A nanobody against a bacterial acyl-CoA-binding protein

Target, acyl-CoA-binding protein from Comamonadaceae: MSDLNTAFEAAKEAALNMSERPDNQTLLKLYGLYKQGAHGDNNEPKPGFTDFVASAKWNAWNQCKGMAQDDAKQQYIDMIQELL

Starting nanobody: EVQLQASGGGLVQAGGSLRLSCAASGRTNFILATAWFRQAPGKEREFVTAIDLIAGITSYTDSVKGRFTISRDNAKNTVYLEMNSLKPEDTAVYYCATQGLFEKGGVGSLEAYTYWGQGTQVTVSS

Folding the sequences together gives this model.
């Protein structure tokens, strides 16, 4: 297991311990990078119009499309470290 | 771990009003939506209403539209449910629940919610 994967897995837990809530754009970017790192490109169907949270999450993941999984993992880790 | 405290239930006559509160504590930074569900005796838990913490968009099940209003106070990490024109059919235990950043599913689905309050009883007499 690479050091990157170990750090990626640990960073999710570290994020839960943040002292302040990041703004909504930051939260959604973290989600998108997490999904891109863990699963790769978003190939899921777009959620229905009435579910704003699901739509926002889908869109944040979709904005990462094409990013290599290891790049997304590193960006996720870096972003969490700056927020701590 | 998110802890949810639901309160404000009680006994009220038909046509009356109640205000429910759902206070959140613990690891609350990743909460993206709060919902109320209700469960009448012998029935399945059903969606009542939700508010998202991204844009403040609300949704309501058809039977409560125009009578119930969901709102939030971000400074207190608390979501409120104003219940007006109550009917005996509204009698149920009301549960609040939260959906976080990493949960899957839609706002109206039971499976979208990881953390649940203990519930508060609402009883509407005819």

The site is mostly helical, with loops around target Arg21 and Asp51. The binder's CDR1 lies along target residues Glu13 to Arg21, CDR2 meets Asn24, Phe52 and Val53, and CDR3 reaches Tyr31, Tyr34 and Lys57. Numbering is sequential along each chain, not by an antibody scheme. All structures and effects described here are computed, not measured. Replacements are always in the binder, and each design is made from and compared with the reference, the best design so far.

The first design combines Asn29Glu, Leu53Phe, Phe102Met and Gly105Phe, and the model says it greatly weakens the interface. In the reference, Asn29 hydrogen-bonds to the target backbone at Met18, Glu20 and Arg21, and Phe102 rests against target Lys12 and Tyr34. Glutamate lacks asparagine's side-chain donor, which may matter, but the model cannot place this variant reliably and no single replacement can be blamed.

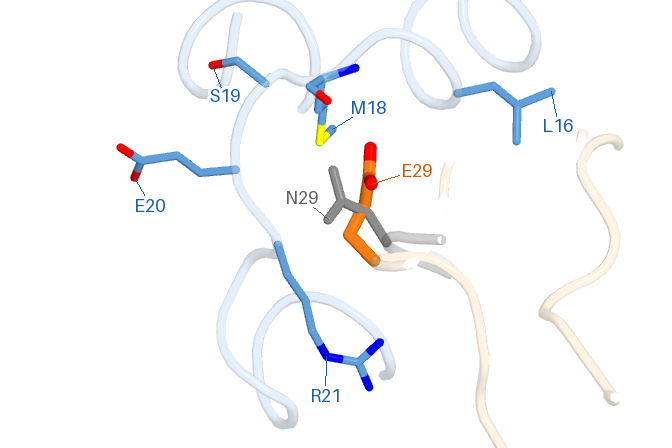
Asn29Glu laid onto the earlier pose beside target Met18 to Arg21, with the old side chain gray, the new one orange and target residues blue. Here and below, any dashes link polar atoms that lie close in one sampled model; some don't hold up in repeat predictions, and the text doesn't count them.

Predicted binding under Lys104Asp is greatly improved. The lysine has no steady partner, whereas the aspartate forms a salt bridge with target Lys35 and lies against target Tyr31, hydrogen-bonding to it. An acid probably suits this spot because the target offers both a positive charge and a hydroxyl donor. Nearby, binder Gln99 gains a hydrogen bond to target Lys57 and Phe102 reaches target Tyr76, although Leu53 and Val107 each give up a contact. This design becomes the reference.

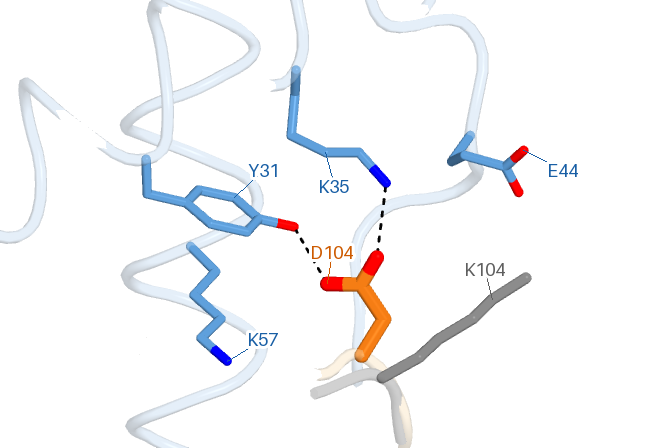
Lys104Asp with target Tyr31, Lys35, Glu44 and Lys57.

With Ala55Val, Phe102Leu and Glu103Tyr, expected affinity falls far below the reference, and no dependable complex emerges. Ala55 had touched target Phe52, and the backbone of Glu103 had bonded to target Lys57. Leucine may fill the space among target Lys12, Leu16, Tyr34 and Tyr76 less well than a ring, but the three effects cannot be separated.

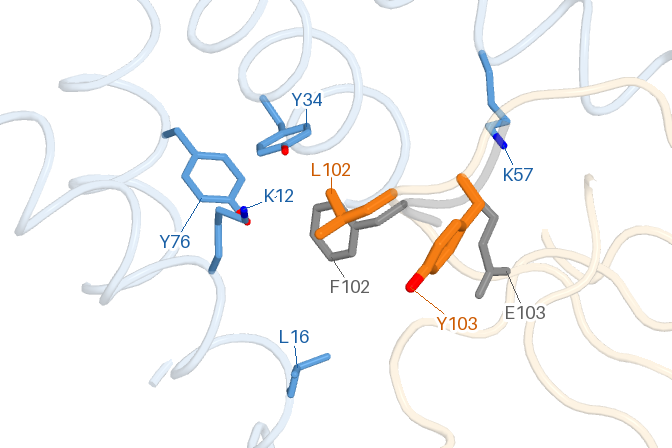
Phe102Leu and Glu103Tyr with target Lys12, Leu16, Tyr34, Lys57 and Tyr76.

Next comes Val107Tyr, and computed affinity worsens. Tyrosine keeps valine's backbone hydrogen bond and side contact with target Asp51, and also reaches target Val53. The contacts do not explain the decline.

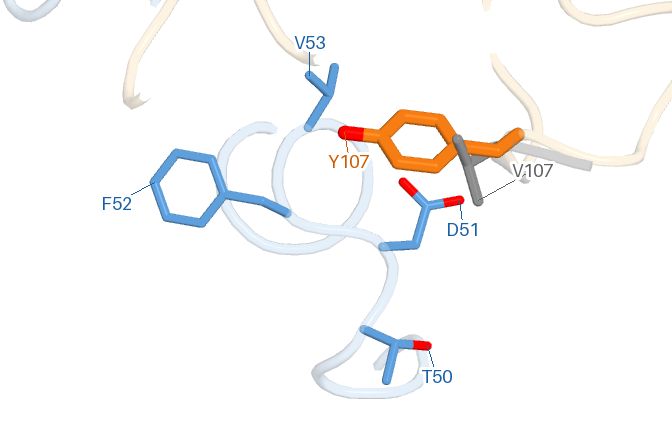
Val107Tyr with target Thr50 to Val53.

Under Asn29Asp, Phe30Pro and Leu53Ser, interaction is predicted to be disfavoured. Asp29 loses the hydrogen bonds to target Met18 and Arg21. Of phenylalanine's partners, target Ala15, Leu16, Met18 and Leu27, Pro30 keeps only the last, and binder Arg27 loses its salt bridge with target Glu13. Ser53 gains a backbone bond to target Asn24, but the loosening of CDR1 seems to outweigh it.

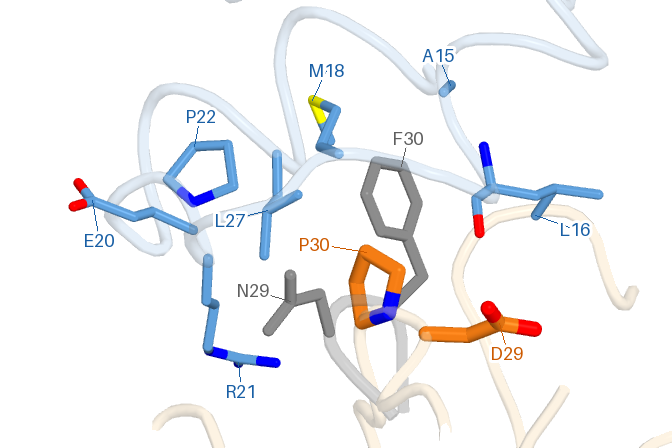
Phe30Pro and Asn29Asp with target Ala15, Leu16, Met18, Arg21 and Leu27.

For Phe102Tyr, the model leaves the interface about as strong as before. The ring stays against target Lys12 and Tyr34 and gains a hydrogen bond to target Tyr76, while losing contact with target Leu16. The exchange appears even, and the reference keeps phenylalanine.

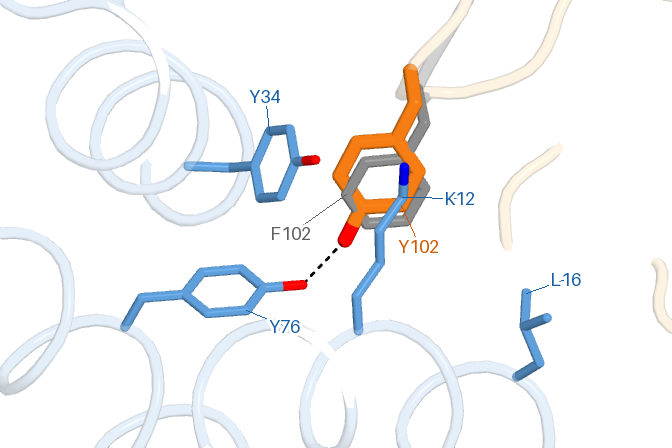
Phe102Tyr with target Lys12, Leu16, Tyr34 and Tyr76.

Modelled binding under Phe30Arg, Ser59Ala and Gly100Pro is severely impaired, and the position of the binder becomes uncertain. Ser59 had only grazed target Thr50. Arginine brings charge to a hydrophobic patch, and proline constrains a backbone that had bonded to target Lys57. Either could be responsible.

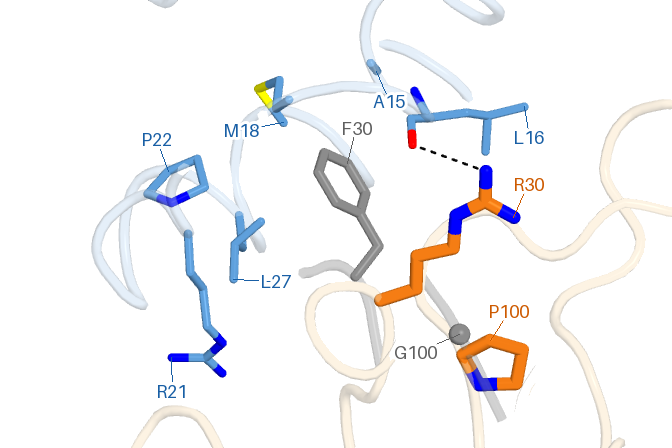
Phe30Arg and Gly100Pro, with target Ala15, Leu16, Met18, Arg21 and Leu27 drawn.

With Phe30Leu alone, predicted affinity roughly matches the reference. Leucine retains target Ala15 and Leu16 but no longer reaches Met18 or Leu27, while binder Asn29 and Phe102 pick up contacts with target Glu20 and Ala15, respectively. A smaller hydrophobic side chain apparently suffices, though the reference is unchanged.

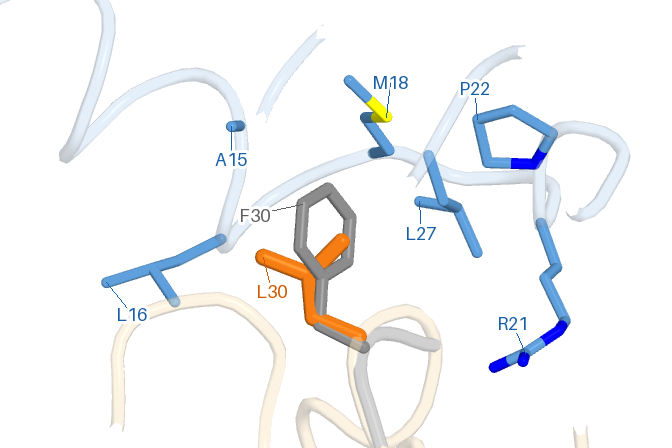
Phe30Leu with target Ala15, Leu16, Met18 and Leu27.

The following design carries Gln99Tyr, and expected affinity worsens. Like glutamine, the tyrosine hydrogen-bonds to target Lys57, and it adds a contact with target Val53. Binder Leu32 and Leu53 also gain contacts, so the modelled interactions offer no clear reason for the loss.

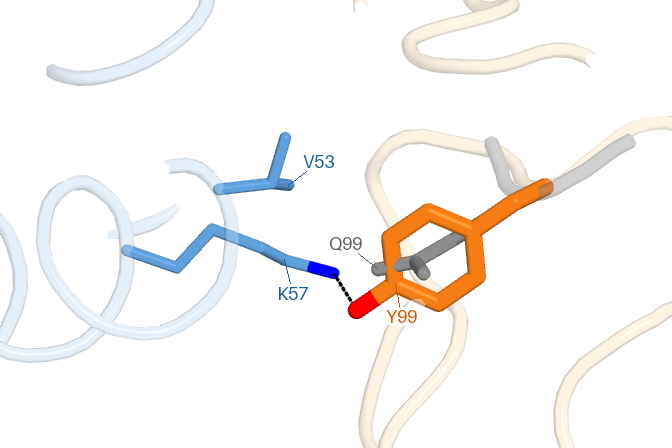
Gln99Tyr with target Val53 and Lys57.

Under Ile31Tyr, Ile54Ser and Asp104Gln, the computed interaction is strongly disfavoured, with no trustworthy arrangement of the two chains. Ile31 had bonded through its backbone to target Arg21. Serine removes most of the hydrophobic surface that met target Leu28 and Phe52, and neutral glutamine cannot form the salt bridge with target Lys35. Both are plausible costs, but neither is tested alone.

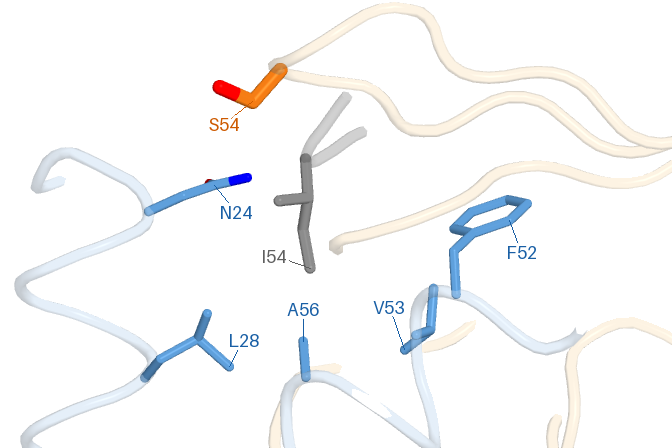
Ile54Ser with target Asn24, Leu28, Phe52 and Val53.

Given Phe30Ile, Ala55Tyr, Gly100Ile and Gly106Asp, the model predicts a much weaker interface. Ile30 holds only target Leu16, and Tyr55 meets target Ala56 instead of Phe52. Hydrogen bonds from binder positions 99 and 100 to target Lys57 disappear, and Asp106 sits close to the like charge of target Asp51. The damage may be shared among all three loops.

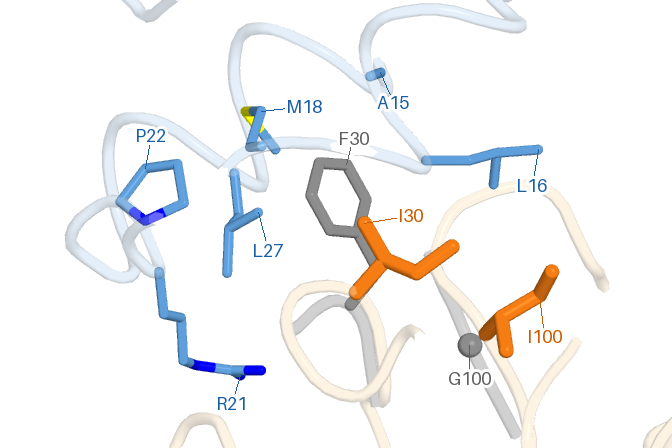
Phe30Ile and Gly100Ile, with target Ala15, Leu16, Met18 and Leu27 drawn.

Predicted binding under Phe30Leu, Leu32Val, Ile57Arg and Phe102Tyr is improved. Leu30 lies against target Ala15 and Leu16, and Tyr102 again bonds to target Tyr76. Val32 only brushes target Val53, where leucine had made firmer contact, and Arg57 takes over isoleucine's place against target Phe52. Since the replacements at 30 and 102 are neutral singly, the gain may come from the other two or from the combination; the contacts do not decide it. All four enter the new reference.

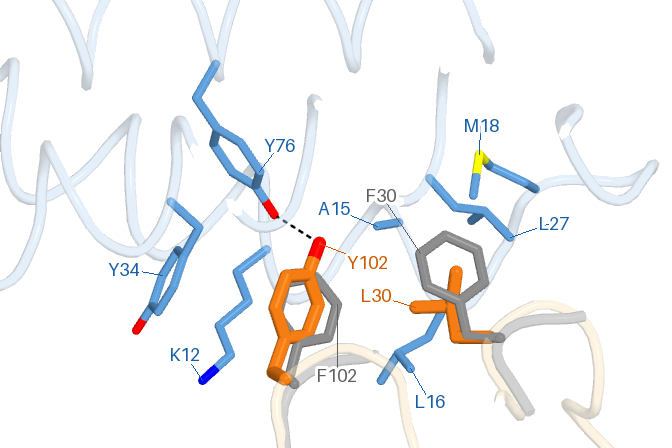
Phe102Tyr and Phe30Leu with target Lys12, Ala15, Leu16, Tyr34 and Tyr76.

With Ala33Glu, modelled affinity is about level with the reference. Alanine has no steady contact, while glutamate reaches target Val53 but also approaches the negative charge of target Asp51. Contact and repulsion may cancel, and this design is not adopted.

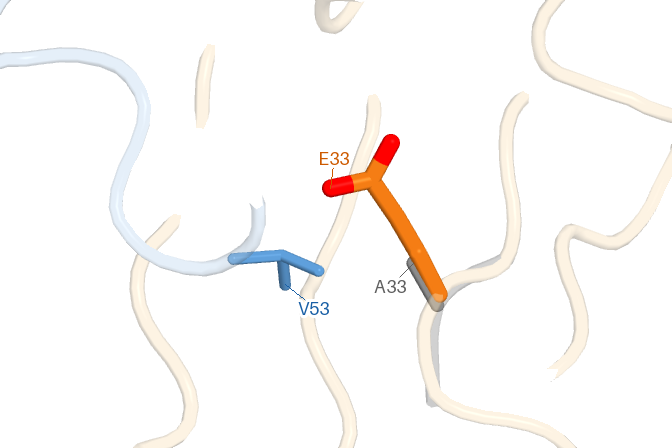
Ala33Glu beside target Val53.

Another design joins Asn29His, Asp104Gln, Gly105Pro and Val107Lys, and expected affinity worsens sharply. His29 keeps the bonds to target Met18 and Arg21 and adds one to Ser19, and Pro105 meets target Ala54 and Lys57. However, Gln104 loses its hold on target Tyr31 and Lys35, and Lys107 loses the backbone bond to target Asp51. The earlier gain from Asp104 makes its removal a likely contributor.

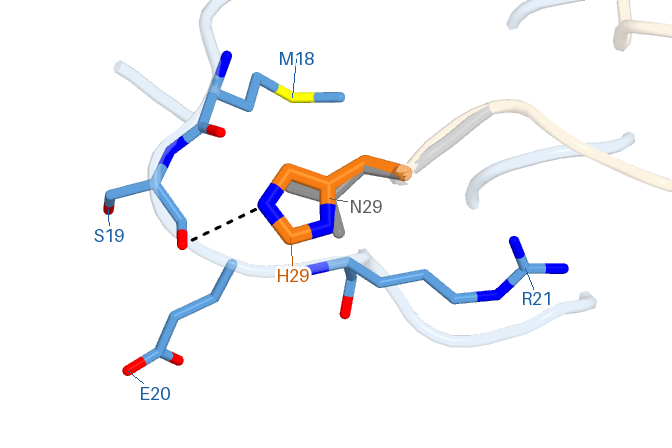
Asn29His with target Met18 to Arg21.

Under Ala33Glu, Leu53Gly and Ile54Phe, interaction is predicted to be favoured. Phe54 keeps the backbone bond to target Asn24 and spreads over target Leu27, Leu28 and Val53, a hydrophobic surface suited to a broad ring, though binder positions 54 and 55 both let go of target Phe52. Gly53 trades leucine's side-chain contact with target Arg21 for a backbone hydrogen bond. Glu33 sits as it did when neutral on its own, so the CDR2 pair probably supplies the gain. This design becomes the reference.

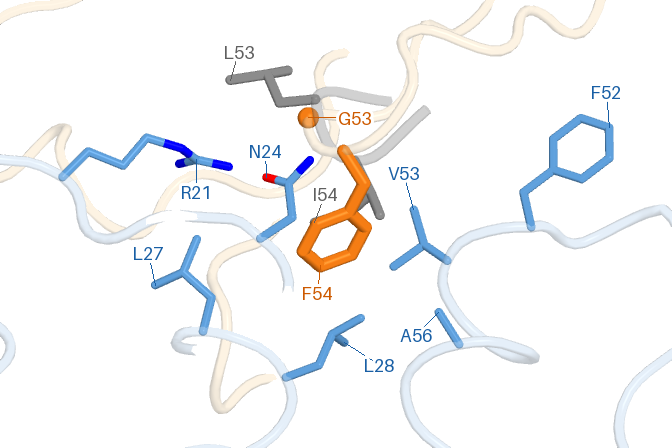
Ile54Phe and Leu53Gly with target Arg21, Asn24, Leu27, Leu28, Phe52 and Val53.

For Leu101Lys, the model predicts a far weaker interface and finds no reliable binding geometry. Leucine had nestled against target Leu27 and Tyr31, with its backbone bonded to target Lys57. Burying a positive charge on that nonpolar surface, near another lysine, is probably costly. The reference stands.

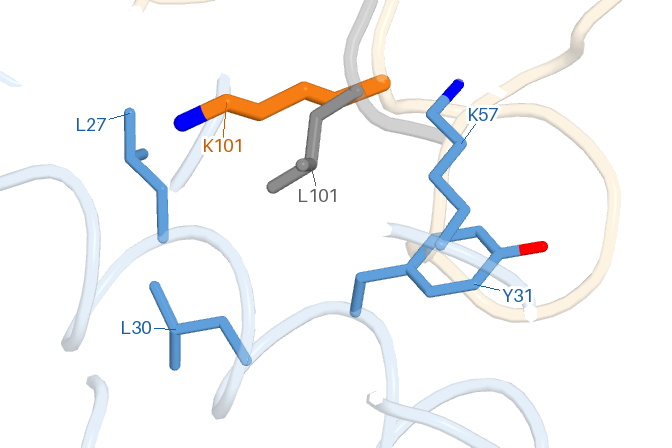
Leu101Lys laid onto the earlier pose with target Leu27, Leu30, Tyr31 and Lys57.

The best design overall carries Phe30Leu, Leu32Val, Ala33Glu, Leu53Gly, Ile54Phe, Ile57Arg, Phe102Tyr and Lys104Asp. Its interface is modelled with confidence, and it is predicted to bind far better than the start.

Final nanobody: EVQLQASGGGLVQAGGSLRLSCAASGRTNLIVETAWFRQAPGKEREFVTAIDGFAGRTSYTDSVKGRFTISRDNAKNTVYLEMNSLKPEDTAVYYCATQGLYEDGGVGSLEAYTYWGQGTQVTVSS

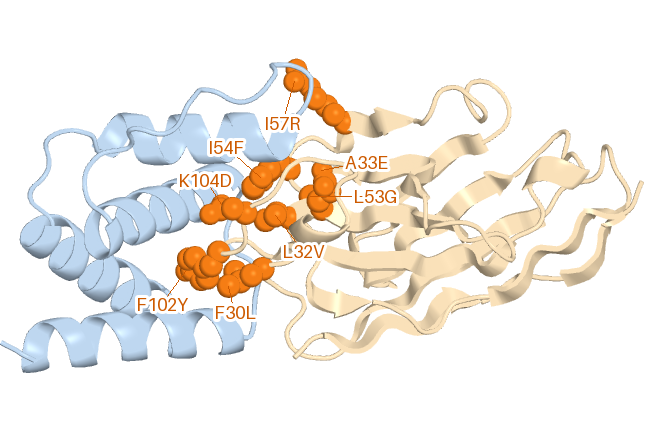
The final complex, with the target pale blue, the binder pale orange and side chains that differ from the start as orange spheres.

The predictions favour a binder anchored through CDR3. Single replacements support an acid at 104, facing target Lys35 and Tyr31, and leucine over lysine at 101, against target Leu27 and Tyr31. Position 102 accepts phenylalanine or tyrosine beside target Lys12, Tyr34 and Tyr76. The best design also surrounds target Lys57 with hydrogen bonds from Gln99 and the backbone of binder residues 100, 101 and 103.

In CDR1, position 30 accepts phenylalanine or leucine against target Ala15 and Leu16, while Arg27 pairs with target Glu13 and Asn29 bonds to the target loop from Met18 to Arg21. In CDR2, the predictions favour glycine at 53 together with phenylalanine at 54, covering target Leu27, Leu28 and Val53.

They argue against a positive charge at 101 or 104, and against tyrosine at 99 or 107 despite its added contacts. Less certainly, since the evidence comes from combined replacements, they discourage an acid at 29, proline or arginine at 30, serine at 54, replacing Gly100 and neutralising Asp104.